Designing a minibinder for a bacterial DNA repair methyltransferase

The target is a bacterial methylated-DNA--protein-cysteine methyltransferase: MTRYIATLDSPIGPLILAADAAGALTEIEFARAHAGRFFERMERAGVTLARDAARTGTAARQLDEYFAGQRRAFDLTLAPAGTPFQLRVWEELRHIPYGTTTTYGTIAKSLGQPNASRAVGLANGANPIPIVVPCHRVVGSTGALTGFGGGLDIKAALLALESGQLGWLGLLDVAHV

The starting binder has 63 residues: MKIRRFSDGEELPITENQEKYFKKLEEAGIEPTEEIEINMLSSNGNPESLEKLFEMYLKLKKR

Predicted starting complex, target first:
Amino acid sequence: MTRYIATLDSPIGPLILAADAAGALTEIEFARAHAGRFFERMERAGVTLARDAARTGTAARQLDEYFAGQRRAFDLTLAPAGTPFQLRVWEELRHIPYGTTTTYGTIAKSLGQPNASRAVGLANGANPIPIVVPCHRVVGSTGALTGFGGGLDIKAALLALESGQLGWLGLLDVAHV
Amino acid sequence: MKIRRFSDGEELPITENQEKYFKKLEEAGIEPTEEIEINMLSSNGNPESLEKLFEMYLKLKKR
Repeated sequence: MTRYIATLDSPIGPLILAADAAGALTEIEFARAHAGRFFERMERAGVTLARDAARTGTAARQLDEYFAGQRRAFDLTLAPAGTPFQLRVWEELRHIPYGTTTTYGTIAKSLGQPNASRAVGLANGANPIPIVVPCHRVVGSTGALTGFGGGLDIKAALLALESGQLGWLGLLDVAHV
Repeated sequence: MKIRRFSDGEELPITENQEKYFKKLEEAGIEPTEEIEINMLSSNGNPESLEKLFEMYLKLKKR
């Protein structure tokens, strides 16, 4: 299996973008915290990595537009790998509008499994394509405390960006301030 | 992979880091609510996220 990768510089740090041979986006990785784990995971899975700006270029452009506040929805072909339940959860996440949030319980209800909030939480955290599949838009019922695979600081920054808060980039560049 | 059984009988796979933090909650006398459990599960084992969540729940217990 071959995955085509590129690194995208972003306000939230470098991102690794991965696509399949058809150019469908398969993964986004937060490289600052997780680049070594990404490469180890690919090696263990026997995945061949090839650098390719062409297959990742549309995703990179749309992500640049998103961070610039110029894009609210992604128009990308996605090919995440997961269990049938994970795939259902991730598809449901794609319906959460930009600048809004929902709860794990609401997602569970929309899947016809109203008692599966814990399983939804686990699937939400395992999202292989964060940002584009908006797992950051799912919050707990109290609204204040949520887990996020990329880290709570990144989640807070993405929500601030989407709410139109001025200075959201300053929150990410604390080390530069 | 570790399987955790929750109070309603649901069994879910959890990461080693999640298991560590569920144990830390128990050792601190913090009985997890469903929301606490969901927040721990949705962290995807991110150790920074788990530690921040644990510290916050510890502070809330002390209030």

The site spans a target helix carrying R118, L122 and G125, nearby Y104, and a glycine-rich loop from G140 to G151. The binder surrounds target R118 with acidic and hydrophobic side chains, while its second and third helices meet the loop. All structures and outcomes here come from computation, and none has been measured in a lab.

Round 1 changes binder S42→I and scores below the starting design, our reference until something beats it. Serine hydrogen bonds to target Y104 and the G147 backbone. Isoleucine, lacking a hydroxyl, rests against target G121 and G125. The binder shifts, gaining some contacts elsewhere but losing those between its N44 and target G125.

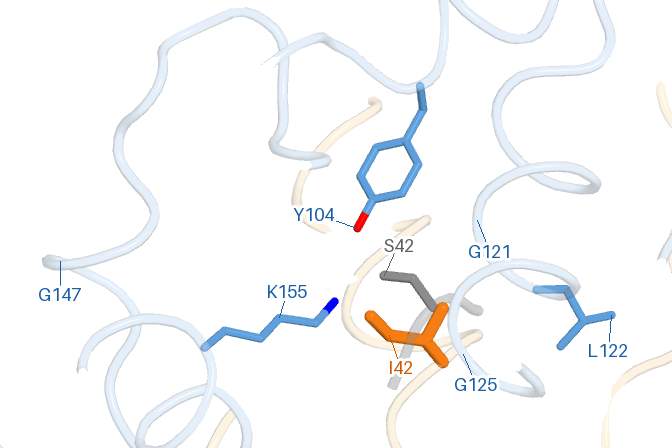
S42→I near target Y104, G121, G125 and G147, with the old side chain gray, the new one orange and target residues blue. Throughout, dashed lines are the polar contacts of just the one model drawn; the text counts only contacts that most of the models share.

In round 2, K52→L scores far below the reference. Lysine, in the binder's third helix, lies against target L152 and forms a salt bridge with D153. The variant cannot be placed reliably on the target, which suggests that the charge matters.

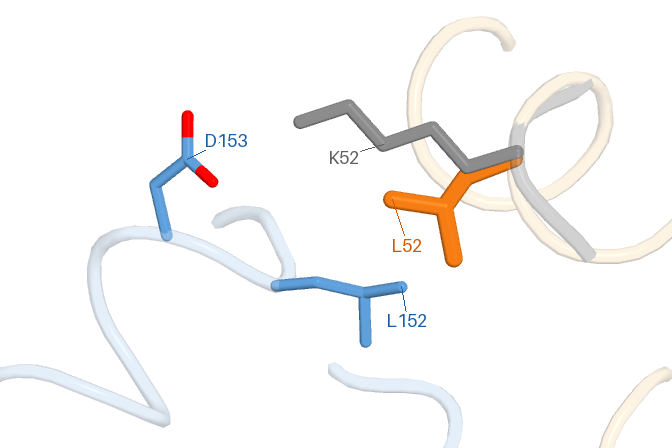
K52→L overlaid on the reference pose, beside target L152 and D153.

Round 3 combines E35→Q, I38→V, L41→P and S43→T, and scores far below the reference, with no dependable binding position. Originally, binder E35 hydrogen bonds to target S141 and T142, I38 and L41 press against target R118, and S43 grazes the loop. Proline may distort the second helix, but no single change can be blamed.

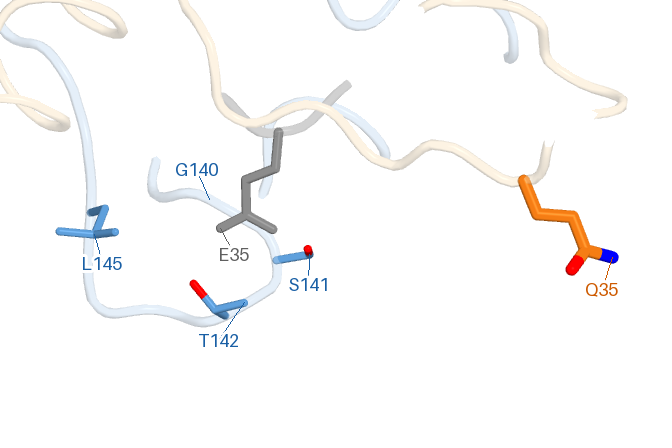
E35→Q overlaid on the reference pose, beside target G140, S141 and T142.

Round 4, M56→R, scores above the reference. Methionine in the third helix leans on target L145, whereas arginine hydrogen bonds to that residue's backbone, perhaps a better match for the loop in this design. R56 is carried forward.

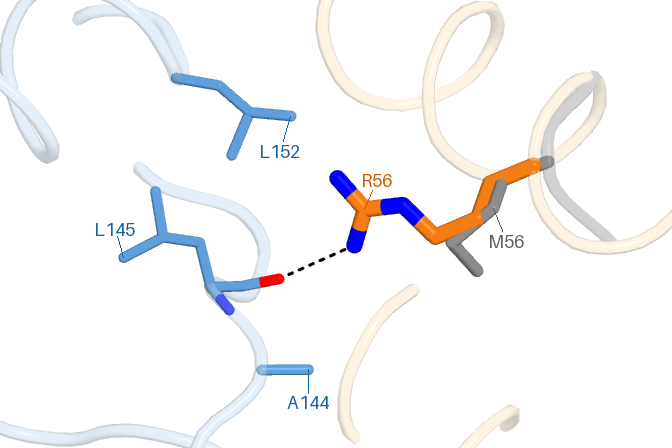
M56→R with target A144, L145 and L152.

With P13→Q, round 5 scores level with the new reference, which stays. Proline on the binder's second strand sits against target L122. Glutamine only brushes it, so that contact can apparently loosen at little cost.

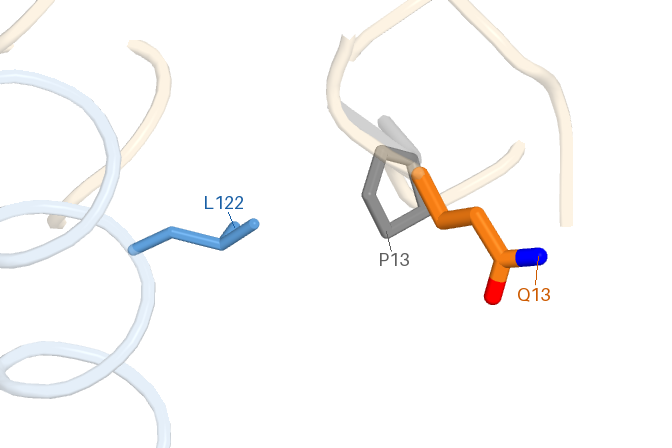
P13→Q beside target L122.

Round 6 brings S7→V, L12→F, E34→R and L41→V, and scores far below the reference. Binder L12, E34 and L41 all rest against target R118, with S7 at its fringe. The variant's placement is uncertain. Putting arginine beside arginine could cause repulsion, and resizing the leucines could spoil the fit.

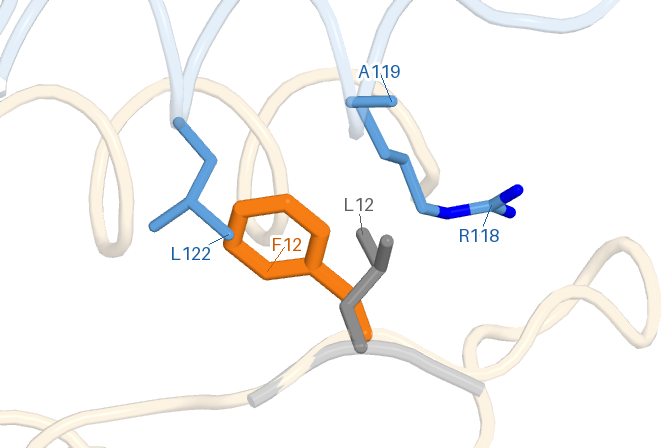
L12→F overlaid on the reference pose, beside target R118, A119 and L122.

F6→A, P13→G, E34→M and L41→V together score far below the reference in round 7. Binder F6, E34 and L41 help enclose target R118, while P13 and L41 cover target L122. No convincing complex emerges, plausibly because the set strips away packing surface along with a negative charge.

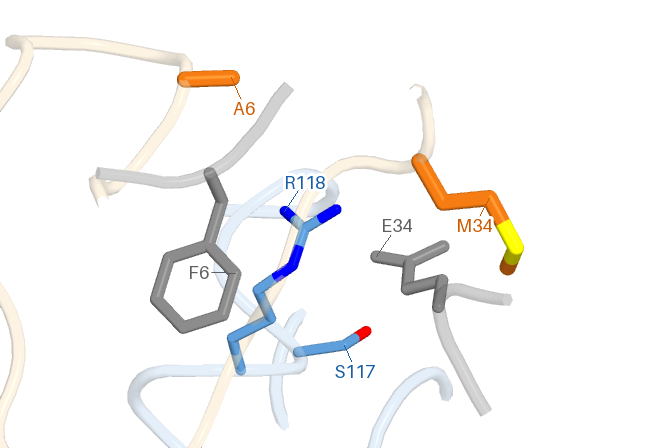
E34→M and F6→A overlaid on the reference pose, beside target S117 and R118.

Round 8 tries S42→A, which scores far below the reference and leaves the binding position unresolved. Alanine lacks the hydroxyl that serine offers to target Y104 and the G147 backbone. Since both a larger and a smaller nonpolar residue lose ground, hydrogen bonding is a likelier explanation than size alone.

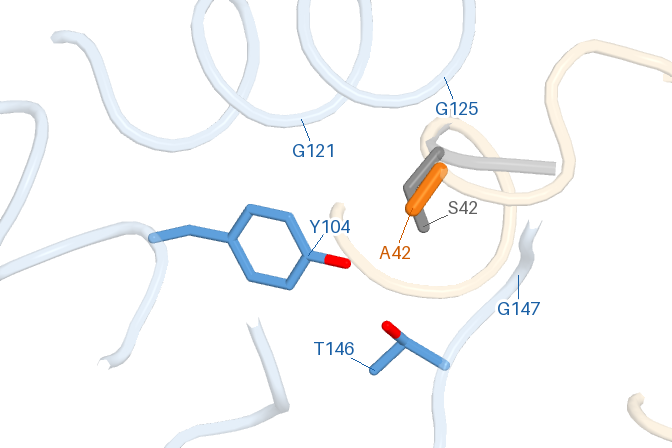
S42→A overlaid on the reference pose, beside target Y104, G121 and G147.

Next door, S43→M scores far below the reference in round 9. Serine only skims target G147 through G149. Methionine reaches target L152, but the binder moves and its S49 loses a hydrogen bond to the target's F148 backbone. There may be too little room here for a long side chain.

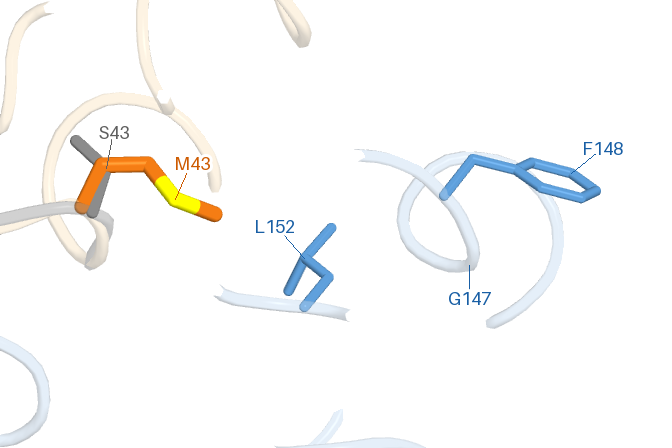
S43→M with target G147, F148 and L152.

Round 10 introduces E35→D, N39→S, N46→D and S49→E, and scores above the reference. Where binder E35 hydrogen bonds only to target T142 in the reference, the shorter aspartate bonds to the side chains and backbones of both S141 and T142. Binder S39 keeps asparagine's contact with target T146 and adds a hydrogen bond to the G147 backbone.

Binder D46 trades a hydrogen bond to the target's G149 backbone for one to target H34, plus a salt bridge with target R37. Binder E49 gives up the bond to target F148 and lies against G151. Elsewhere, binder E10 gains contacts with target A116 and R118, while binder S42 loses some packing. The added polar contacts may explain the gain, though credit belongs to the set. All four changes enter the reference.

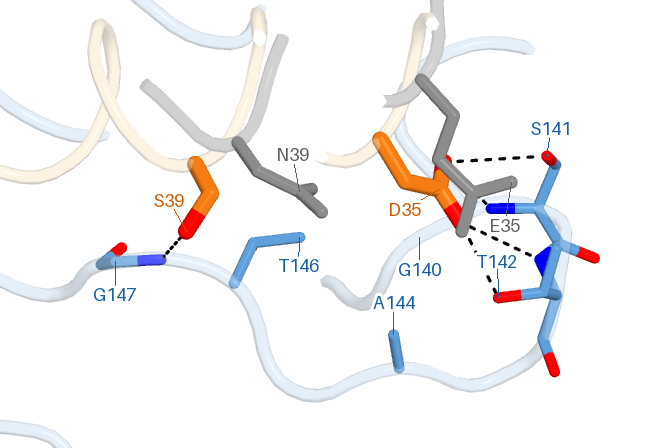
E35→D and N39→S with target S141, T142, T146 and G147.

In round 11, E10→Q scores about the same as the reference and is not kept. Glutamine loses the salt bridge and other contacts with target R118, but still touches A116 and hydrogen bonds to the A119 backbone. Binder D8 and E37 may supply enough negative charge without it.

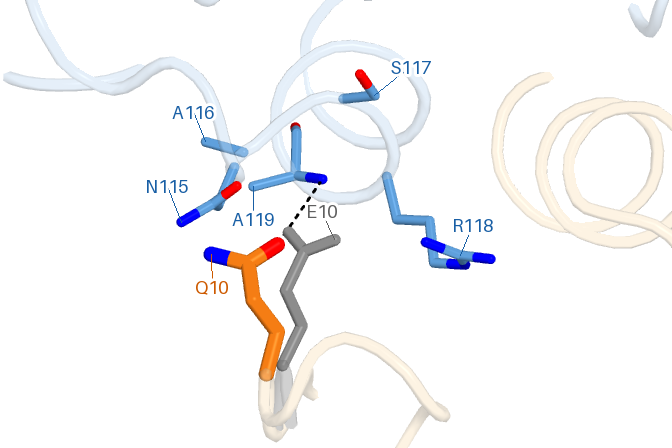
E10→Q with target A116, R118 and A119.

Round 12 makes D8→N, E10→D, L41→K and N44→D, scoring far below the reference with no trustworthy placement. Binder D8 and E10 ordinarily pair with target R118, so neutralizing one, shortening the other and replacing nearby L41 with a positive residue could all hurt. So could altering binder N44, which hydrogen bonds to the target's G125 backbone.

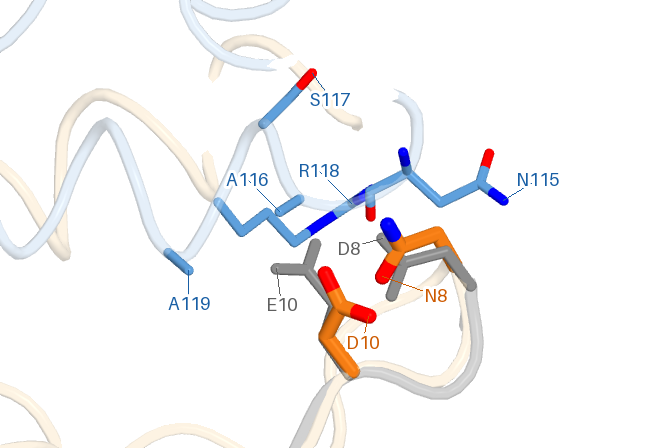
E10→D and D8→N overlaid on the reference pose, beside target A116, R118 and A119.

The reversal R56→M scores on a par with the reference in round 13, so arginine stays. By now it only grazes target L152, while methionine settles against that residue. Arginine's earlier advantage seems to depend on the surrounding interface.

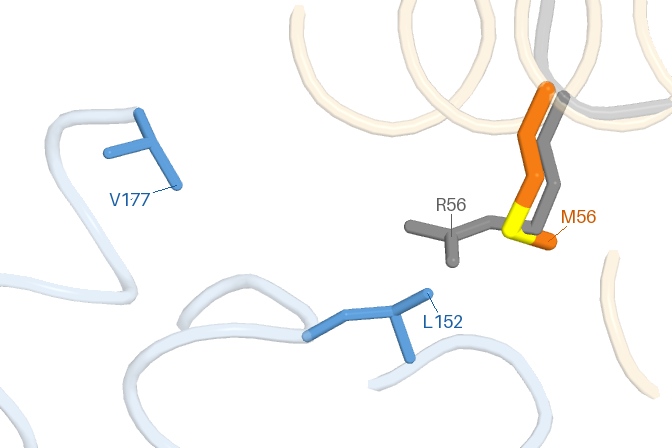
R56→M with target L152 and V177.

Round 14, with S7→K, E34→K, D35→T and E37→Q, scores far below the reference. In the reference, binder E34 hydrogen bonds to target S117, binder E37 pairs with target R118, and binder D35 holds the loop. The variant has no clear docking position. Removing these acids while adding lysines near target R118 probably undoes the charge match.

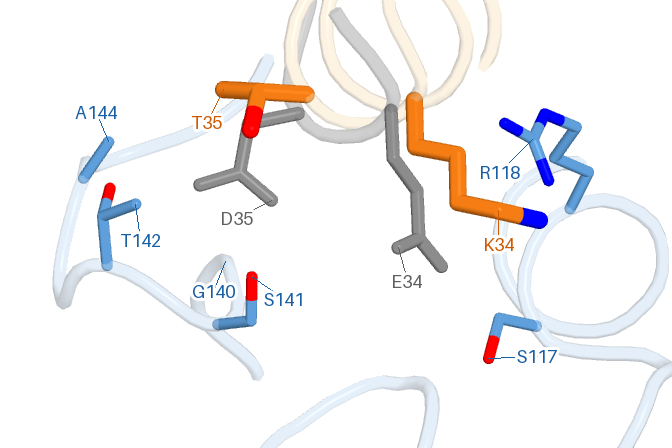
D35→T and E34→K overlaid on the reference pose, beside target S117, R118, S141 and T142.

In round 15, S39→D, L41→F, S43→G and D46→S score far below the reference. Binder D39 preserves serine's contacts, and position 43 stays marginal. Phenylalanine keeps target L122 but loses R118, and binder S46 lets go of target H34 and R37. Either loss could contribute, as could glycine's tendency to loosen a helix.

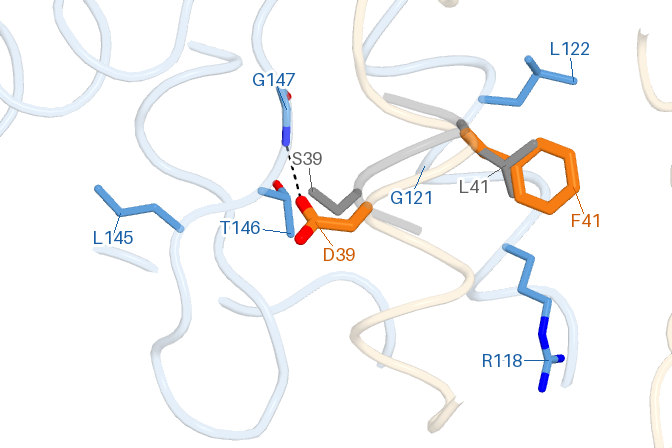
S39→D and L41→F with target R118, L122, T146 and G147.

Round 16 tests P13→L, which scores far below the reference and cannot be docked with confidence. Leucine might seem a natural substitute for proline against target L122, and glutamine is tolerated here in an earlier reference. The contacts do not explain the difference.

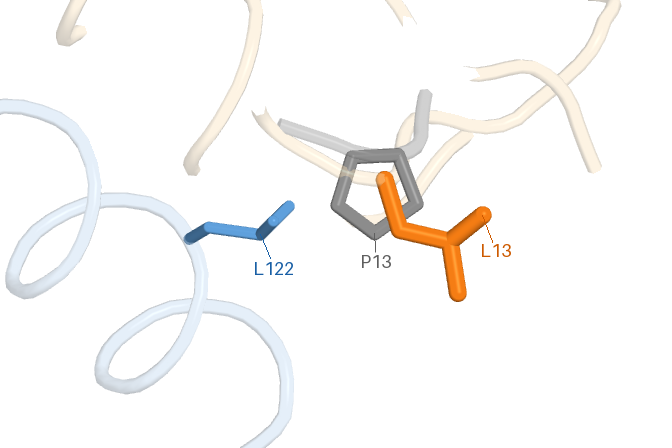
P13→L overlaid on the reference pose, beside target L122.

The best design is the one from round 10, carrying E35→D, N39→S, N46→D, S49→E and M56→R. It scores far above the start, and its interface is predicted with confidence.

Its sequence is: MKIRRFSDGEELPITENQEKYFKKLEEAGIEPTEDIEISMLSSNGDPEELEKLFERYLKLKKR

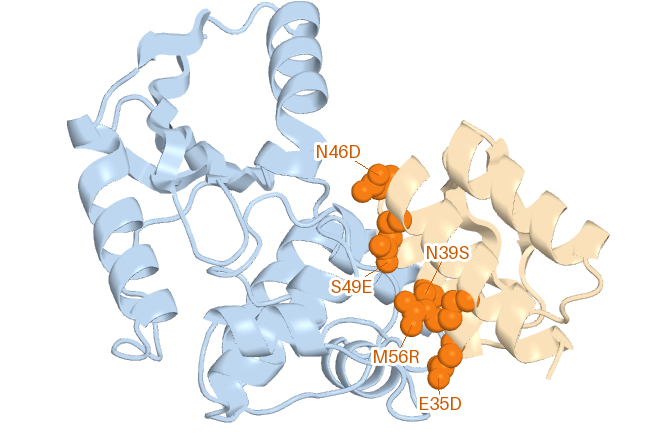
The final complex, with the target pale blue, the binder pale orange and side chains that differ from the start as orange spheres.

The predictions favor a binder that encloses target R118 with hydrophobic F6, L12, I38 and L41 and acidic D8, E10, E34 and E37, although the charge at position 10 appears dispensable. Along the target's loop, they favor short hydrogen-bonding side chains at binder D35, S39 and S42, with acidic D46 facing target H34 and R37. Single changes support keeping binder S42, a small residue at 43 and K52, while the evidence for D35, S39, D46 and E49 comes only from grouped changes. Position 56 accepts arginine or methionine.

They disfavor nonpolar replacements at binder positions 42 and 52, bulk at 43 and leucine at 13, along with combinations that replace L41 or bring positive charge close to target R118.